Fitting a nanobody to a helical patch on a Bacillaceae phage protein

An exposed helical surface poses an awkward chemical problem: its oily side chains gain from being covered, while the charged ones beside them resist losing their water. This site, on a phage ABA sandwich domain-containing protein from Bacillaceae, mixed both kinds along its helices and nearby loops. Every structure and outcome here came from computation, with no laboratory measurement behind it.

Target sequence: MNKKDRIVREILGWKEHGKNCWYDVEKDAFVHESYFLPEKFMEHAMVIVKKLEMFGVKYRTNGVSIVCFDNAVGTGATLPEAITDAAYALIEDYYSVAENRS

Starting nanobody: QVQLQESGGGLVQPGGSLRLSCSASGSTISSYIMGWYRQALGKQRELVANIARGGNTYYIDSVKGRFTISRDNAKNMVYLQMNSLKPEDTAVYFCNARLFPFTSSGDEDNYWGQGTQVTVSS

Predicted complex (target, then binder):
């Protein structure tokens, strides 16, 4: 599973629907994977940011290349890339903590 | 593995205040994001407020400035202070505990209380 697919599934809660398509349960809308490019477009990256903020995650950035979601740090050549990288790092942090429950 | 029990609901006049409590058992809440959701008759359950493990909070626009979520990890309690109540706040209020700040379908990591009724009527 690539980073984008993991972010879409875990953070956004979209459900797989056929090949290359997702179902956004909250909006009752289908989204082809080519129409959600959070590493490329700031508007798409902000979907991720806003979802995380709803759960109380702090979003911090230098505005260019470094993003933090709480203590998870991401970097990129552009802000959208840094947001996506940080979101993936946050997922990895939480799954690391969850392993201590069993 | 976490059991949640809400209390503090009731009937109140517009402009009044209530404080909801959520008691957790089975596990400590220290690792959980805690939240309050509400469901009005004939409507879908909606988020009211979340409080992260480190204490950072989020509120929906319609309650900002009127409601305050707080947590006491030592007592395993979460609270929702509701001030300046309006008839549109009438709903069943549910306490929620989740491990992940994610929407994903992990029901085994997402726990709900039974709800407490809040009715705001003159």
């Amino acid at each position: 599973m690539n980073k984008k697919d993991r972010i879409v599934r875990e953070i956004l809660g979209w459900k797989e629907h056929g090949k290359n398509c997702w179902y956004d349960v909250e909006k009752d809308a289908f989204v082809h994977e080519s129409y959600f490019l959070p590493e490329k477009f700031m508007e798409h990256a902000m979907v991720i940011v806003k979802k995380l903020e709803m759960f109380g995650v702090k979003y911090r950035t230098n505005g260019v290349s470094i993003v933090c979601f709480d203590n998870a740090v991401g970097t990129g050549a552009t802000l959208p890339e840094a947001i996506t990288d940080a979101a993936y790092a946050l997922i990895e942090d939480y799954y690391s903590v969850a392993e201590n429950r069993s | 593995q976490v059991q949640l029990q809400e209390s503090g609901g009731g009937l109140v006049q517009p402009g009044g205040s209530l404080r909801l409590s959520c008691s957790a058992s089975g596990s400590t809440i220290s690792s959980y994001i805690m939240g309050w959701y509400r469901q009005a008759l004939g409507k879908q359950r909606e988020l009211v407020a979340n409080i992260a493990r480190g204490g950072n909070t989020y509120y929906i626009d319609s309650v900002k400035g009127r409601f305050t979520i707080s947590r006491d990890n030592a007592k395993n309690m979460v609270y929702l202070q509701m001030n300046s109540l309006k008839p549109e706040d009438t709903a069943v209020y549910f306490c929620n505990a989740r491990l992940f700040p994610f929407t994903s379908s992990g029901d085994e990591d997402n726990y709900w209380g039974q709800g407490t009724q809040v009715t705001v009527s003159s």

Residues are numbered sequentially along each chain, not by an antibody scheme. Swaps were always in the nanobody, and each variant was built on and compared with the best design so far, called the reference.

1. The first variant was Y32->S + S104->P. Y32 in CDR1 had no lasting contact, while S104 in CDR3 hydrogen-bonded to target E10, including backbone to backbone. It ranked far worse, with no reliable binding pose. Proline lacks a backbone NH and restricts the chain, which may have disrupted that pairing.

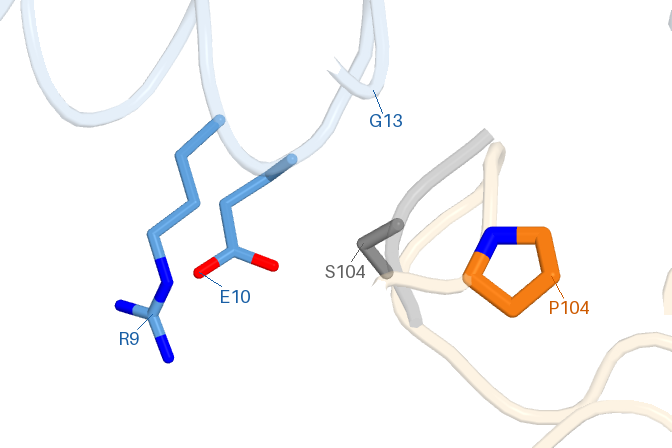
S104->P near target R9, E10 and G13, with the old side chain gray, the new one orange and target residues blue. Dashes in these pictures mark polar contacts in a single prediction; the text follows the consensus of the predictions, so the two can differ.

2. R98->N + T103->S changed two CDR3 residues. R98 lay against target F55, and T103 hydrogen-bonded to the backbone of target E10 and I11. Predicted affinity fell sharply, and the placement became uncertain. Both swaps removed carbon, possibly thinning the packing.

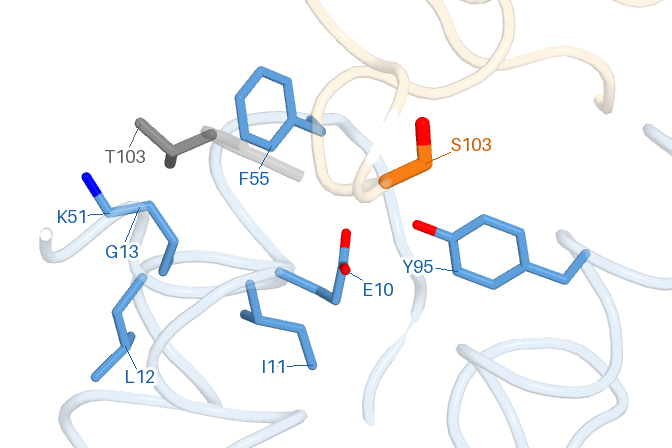
T103->S, overlaid on the reference pose, near target E10, I11, L12 and G13.

3. Next came F102->I + S104->G. The CDR3 ring of F102 touched target E10, I11, L52, L90, I91 and Y94, and S104 bonded to E10. The pair was computed to be unfavorable, without a dependable pose. Isoleucine's branching near the backbone may have suited this loop poorly.

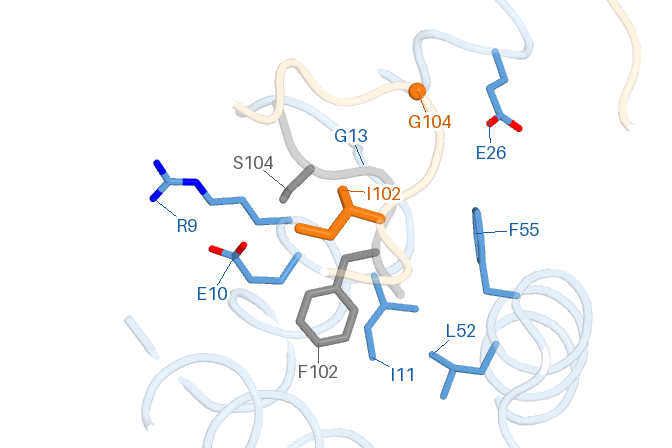
F102->I + S104->G near target E10, I11, L52 and F55.

4. N50->I + F102->Y altered the same ring along with CDR2's N50, which hydrogen-bonded to the backbone of target M54 and packed against F55. This ranked far worse, and the model could not place it convincingly. Isoleucine cannot make that side-chain bond, a plausible cost.

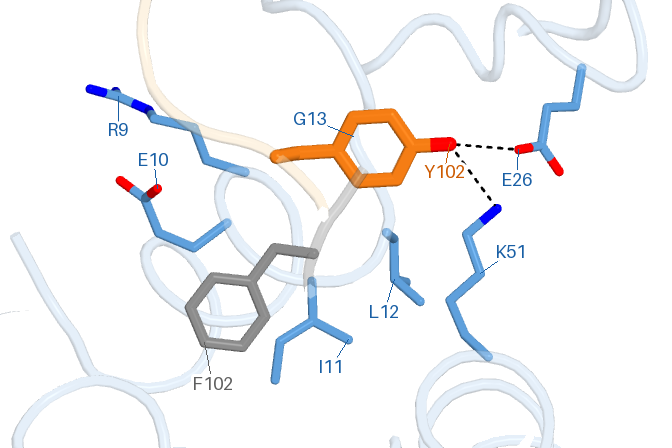
F102->Y near target E10, I11, L12 and G13.

5. In Y58->S + Y111->R, the CDR2 tyrosine had covered target E53 and M54, whereas CDR3's Y111 had no persistent partner. Predicted affinity dropped steeply, leaving no trustworthy pose. Serine was probably too small to shield the methionine.

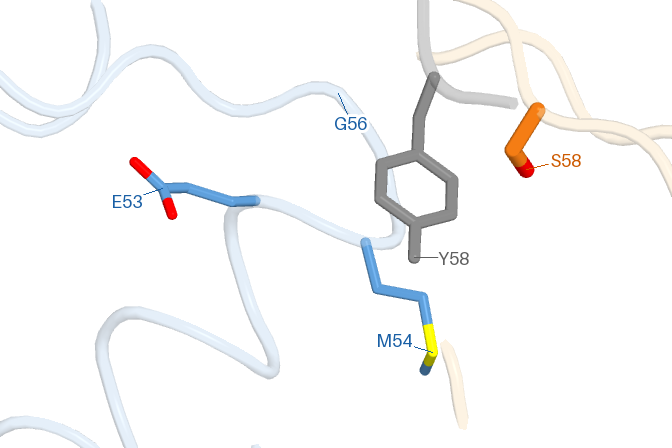
Y58->S near target E53, M54 and G56.

6. N50->D + D109->L revisited the asparagine bonded to target M54, together with a CDR3 aspartate that made no steady contact. The result was computed to be strongly unfavorable, with an unresolved pose. Aspartate keeps asparagine's shape but cannot donate a hydrogen bond, which may have mattered.

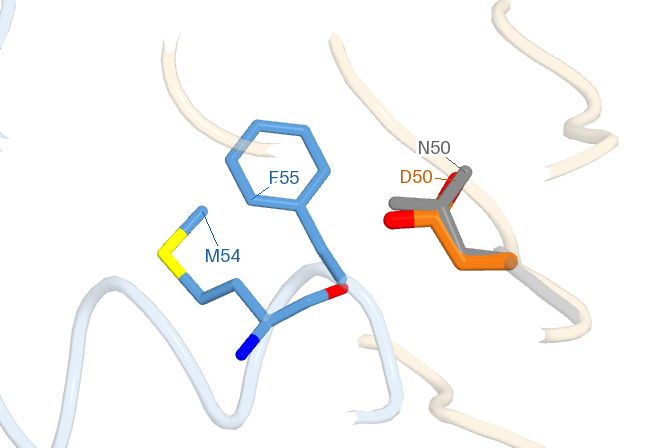
N50->D, overlaid on the reference pose, beside target M54 and F55.

7. S31->I + A52->G paired a CDR1 serine that had no regular contact with a CDR2 alanine resting on target G56. It ranked far better and became the reference. I31 packed against target V97 and R101, G52 only grazed F55 and G56, and the binder's R53 traded a hydrogen bond to target Y94 for a salt bridge with D93. Added hydrophobic coverage and more room in CDR2 could both have helped.

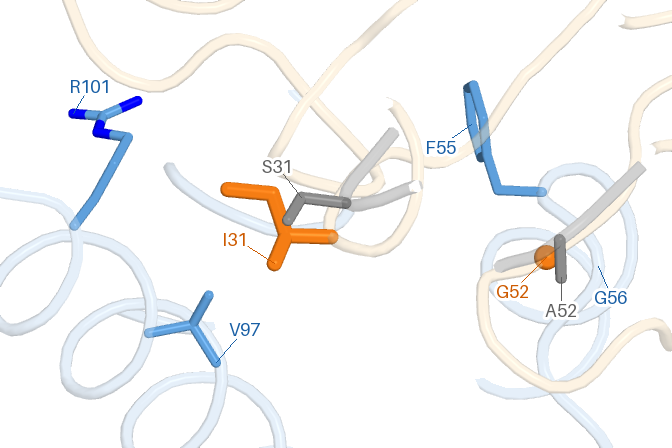
A52->G + S31->I with target F55, G56, V97 and R101.

8. G52->L + Y58->L replaced the glycine skimming target F55 and G56 and the tyrosine over E53 and M54. Predicted affinity fell a long way, and no credible pose emerged. Leucine may have crowded a spot where glycine sat close to the target loop.

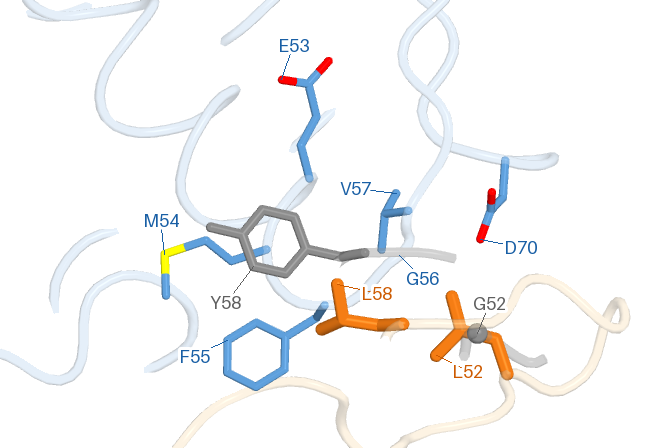
Y58->L + G52->L near target E53, M54, F55 and G56.

9. F100->E + D109->Y targeted CDR3, where F100 packed against target Y94 and Y95 and D109 now formed a salt bridge with R101. The variant ranked worse. E100 kept only Y94, Y109 scarcely reached R101, and the binder's I31 packing and R53 salt bridge disappeared. Putting charge on an aromatic patch and removing an ion pair were both likely costs.

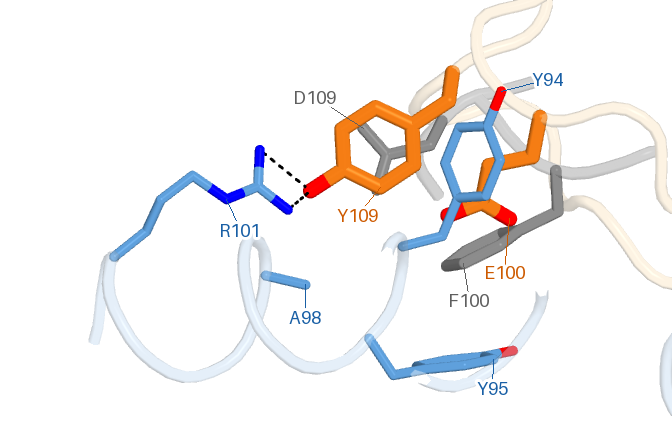
F100->E + D109->Y with target Y94, Y95, A98 and R101.

10. N50->K + S104->N changed the hydrogen-bond partners of target M54 and E10, respectively. It was computed to be highly unfavorable, and its docking was uncertain. Lysine can donate hydrogen bonds, but its length and charge may have fitted badly beside target F55.

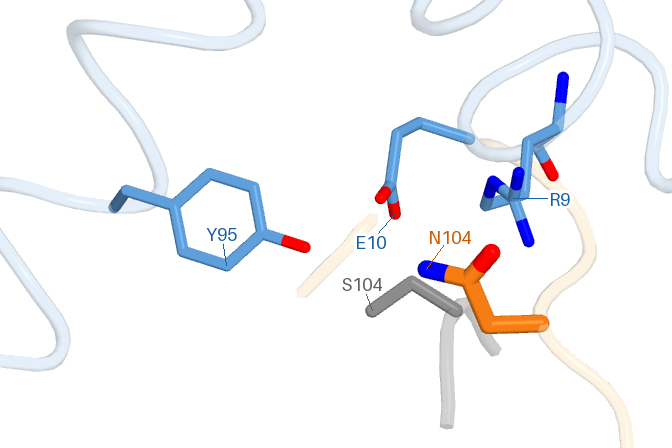
S104->N, overlaid on the reference pose, near target R9, E10 and Y95.

11. S104->G + G106->R removed the serine bonded to target E10 and enlarged a CDR3 glycine with no stable contact. Predicted affinity was essentially unchanged, so the reference stayed. G104 bonded to E10 through the backbone, while R106 sat near the like-charged target R101. The serine hydroxyl thus looked dispensable here, hinting that F102->I had caused the loss in variant 3.

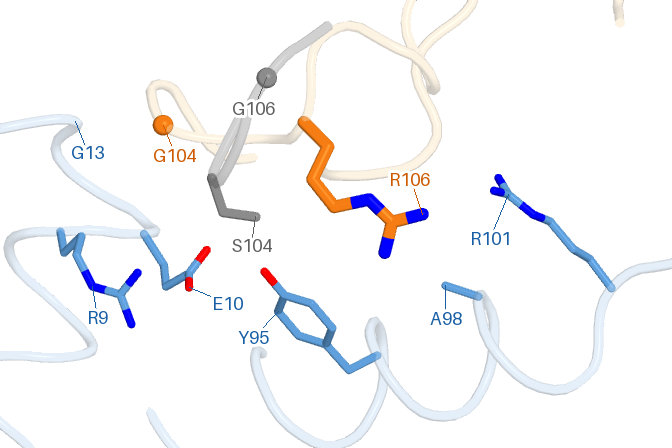
S104->G + G106->R near target R9, E10 and R101.

12. Y32->R + D109->F altered two neighbors of target R101: a tyrosine that brushed it and the aspartate paired with it. This ranked far worse. The pose shifted, R32 settled against target Y94, F109 found no steady partner, and the binder's I31 lost its packing. Making the surface more positive opposite an arginine probably contributed.

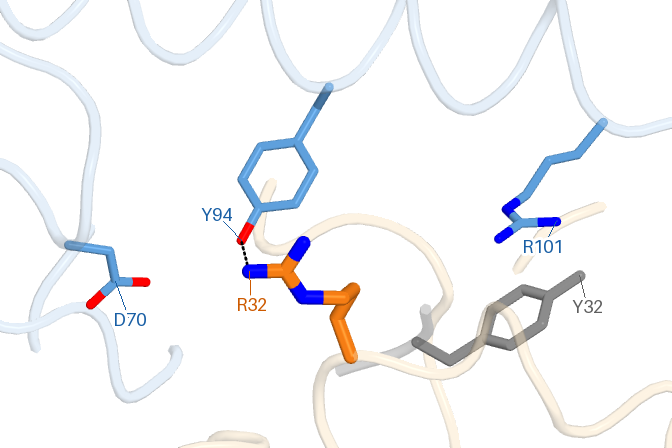
Y32->R near target D70, Y94 and R101.

13. Before R53->Y + F100->L, both residues packed against target Y94, with R53 also pairing with D93 and F100 touching Y95. Predicted affinity fell. Y53 kept Y94 but lost the salt bridge, while L100 reached E10 and I91 as well as both tyrosines. The wider contact apparently did not offset losing the charge or the ring at position 100.

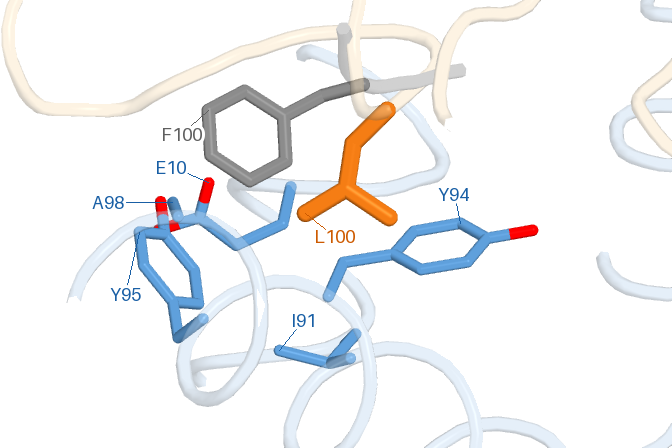
F100->L with target E10, I91, Y94 and Y95.

14. N56->G + F102->G stripped two side chains: CDR2's N56 lay against target K58, and F102 now touched I11 and G13. The variant ranked better and became the reference. G102 made a backbone hydrogen bond with target E10, while the binder's G56 barely met the target. The binder's Y32 and S104 gained hydrogen bonds to target R101 and K15, and its P101 reached I11. Glycine may have let CDR3 settle differently, though neither swap was tested alone.

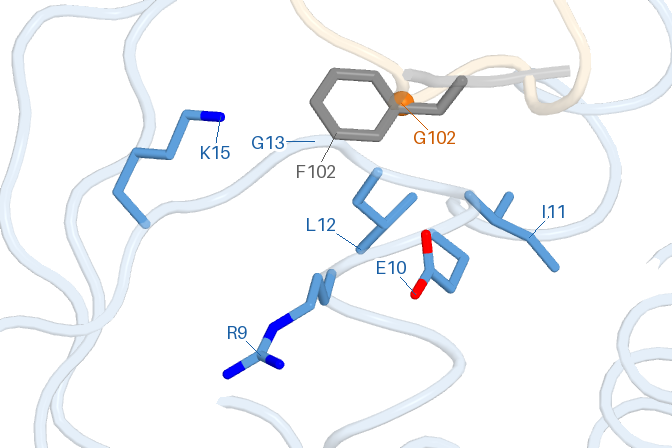
F102->G near target E10, I11, G13 and K15.

15. Y58->K + F100->D put charges in place of rings that covered target M54 and, for F100, E10, I91, Y94 and Y95. It was computed to be very unfavorable, with no settled pose. Burying charge was the likely penalty, especially an aspartate near target E10.

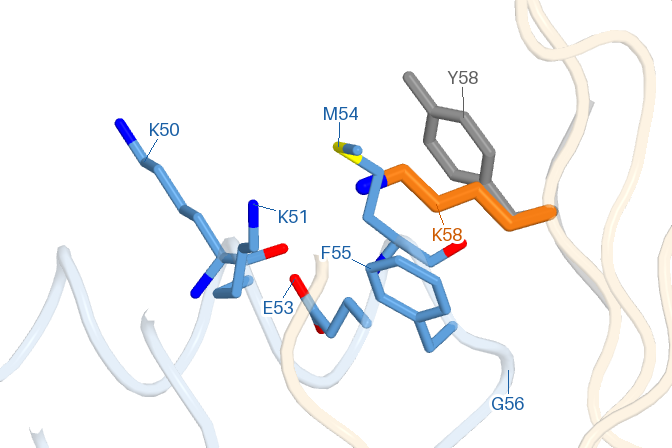
Y58->K, overlaid on the reference pose, near target E53, M54 and F55.

16. N50->G + G52->Y moved bulk along CDR2, from the residue bonded to target M54 to the one grazing F55 and G56. Predicted affinity plunged, and the model found no convincing arrangement. A lost hydrogen bond and crowding at position 52 would both fit the earlier results.

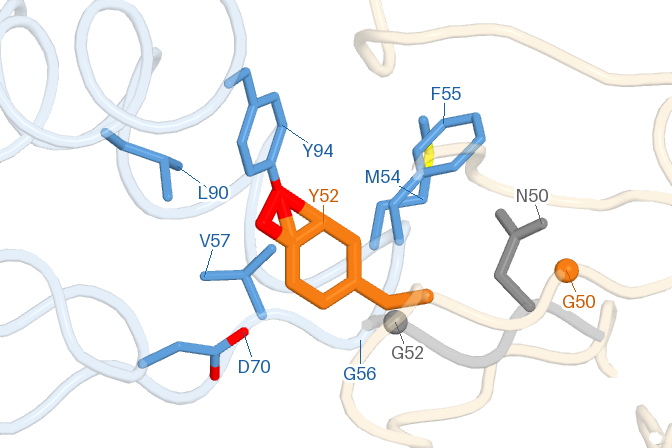
G52->Y + N50->G near target M54, F55, G56 and V57.

17. R98->D + F100->R replaced the arginine lying on target F55 and the ring spanning E10, I91, Y94 and Y95. It ranked far worse and could not be placed reliably. Position 100 had now fared badly with either charge, suggesting a nonpolar preference, although the shortened residue 98 may have shared the blame.

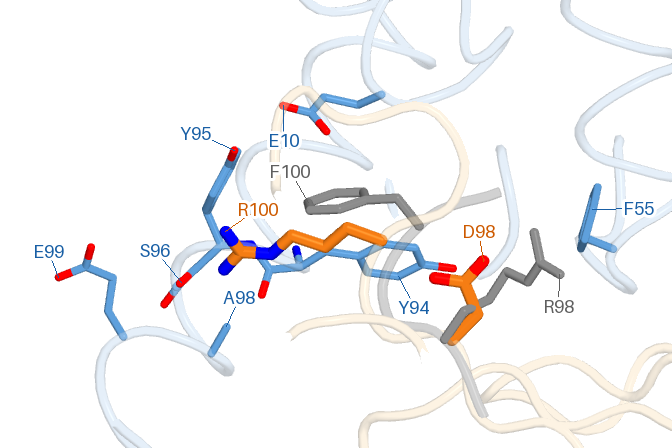
F100->R + R98->D, overlaid on the reference pose, near target E10, F55, Y94 and Y95.

18. In Y58->I + P101->M, the tyrosine had covered target M54 and the CDR3 proline had touched I11 and F55. Predicted affinity fell substantially. I58 retained M54, and M101 reached L52, F55, V57 and Y94, but the binder's F100 lost target E10 and I91, and its S104 lost K15. Proline's rigidity may have been positioning its neighbors.

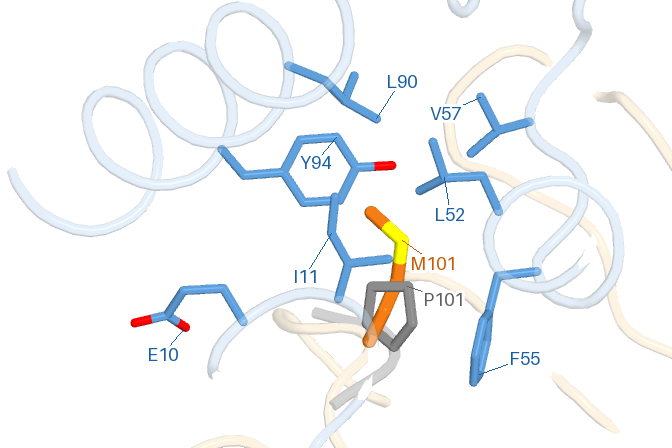
P101->M among target L52, F55, V57 and Y94.

19. Y58->L + P101->F changed the same two residues, on target M54 and on I11 and F55. The pair was computed to be unfavorable. L58 touched E53 and M54, and F101 packed widely against I11, L52, F55, V57, L90 and Y94. Yet the binder's F100 again lost target E10 and I91, and its Y32 lost the bond to R101. Filling this hollow seemed to disturb the surrounding fit.

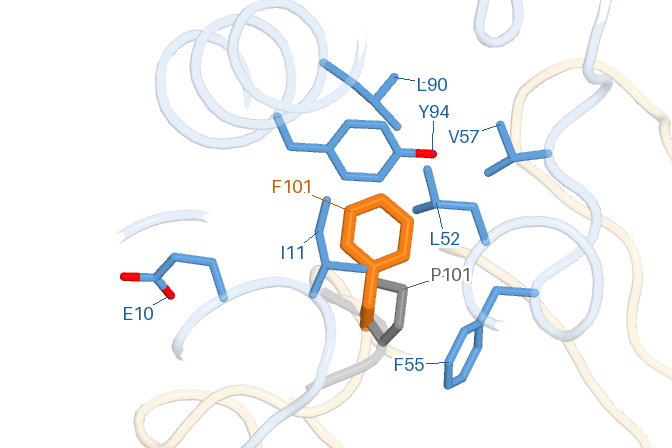
P101->F among target I11, L52, F55, L90 and Y94.

The best design was variant 14, carrying S31->I + A52->G + N56->G + F102->G. It ranked far better than the start, with a confidently predicted interface.

Final nanobody: QVQLQESGGGLVQPGGSLRLSCSASGSTISIYIMGWYRQALGKQRELVANIGRGGGTYYIDSVKGRFTISRDNAKNMVYLQMNSLKPEDTAVYFCNARLFPGTSSGDEDNYWGQGTQVTVSS

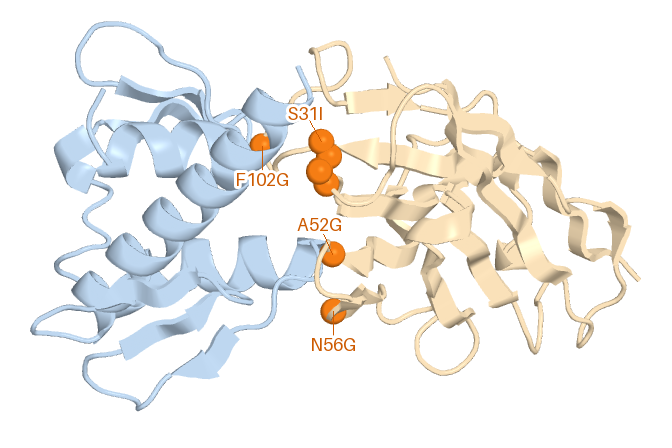
The final complex, with the target pale blue, the nanobody pale orange and side chains that differ from the start as orange spheres.

Because swaps came in pairs, single-position preferences remain inferences. Around target M54 and F55, the predictions favored a neutral hydrogen-bond donor at binder N50, a ring at Y58 and a long side chain at R98, with glycine at 52 and 56. Along the target helix from I91 to R101, they favored aromatic F100, hydrophobic I31, R53 against Y94, and Y32 and D109 as polar partners for R101. At target E10 and I11, they favored a compact P101 followed by G102, whose backbone bonded to E10.

The changes to avoid were bulk at binder position 52, charge at 100, loss of the acid at 109, and replacement of N50, Y58 or P101. The modelled interface appeared to depend more on well-seated loops than on how many target residues any one side chain could reach.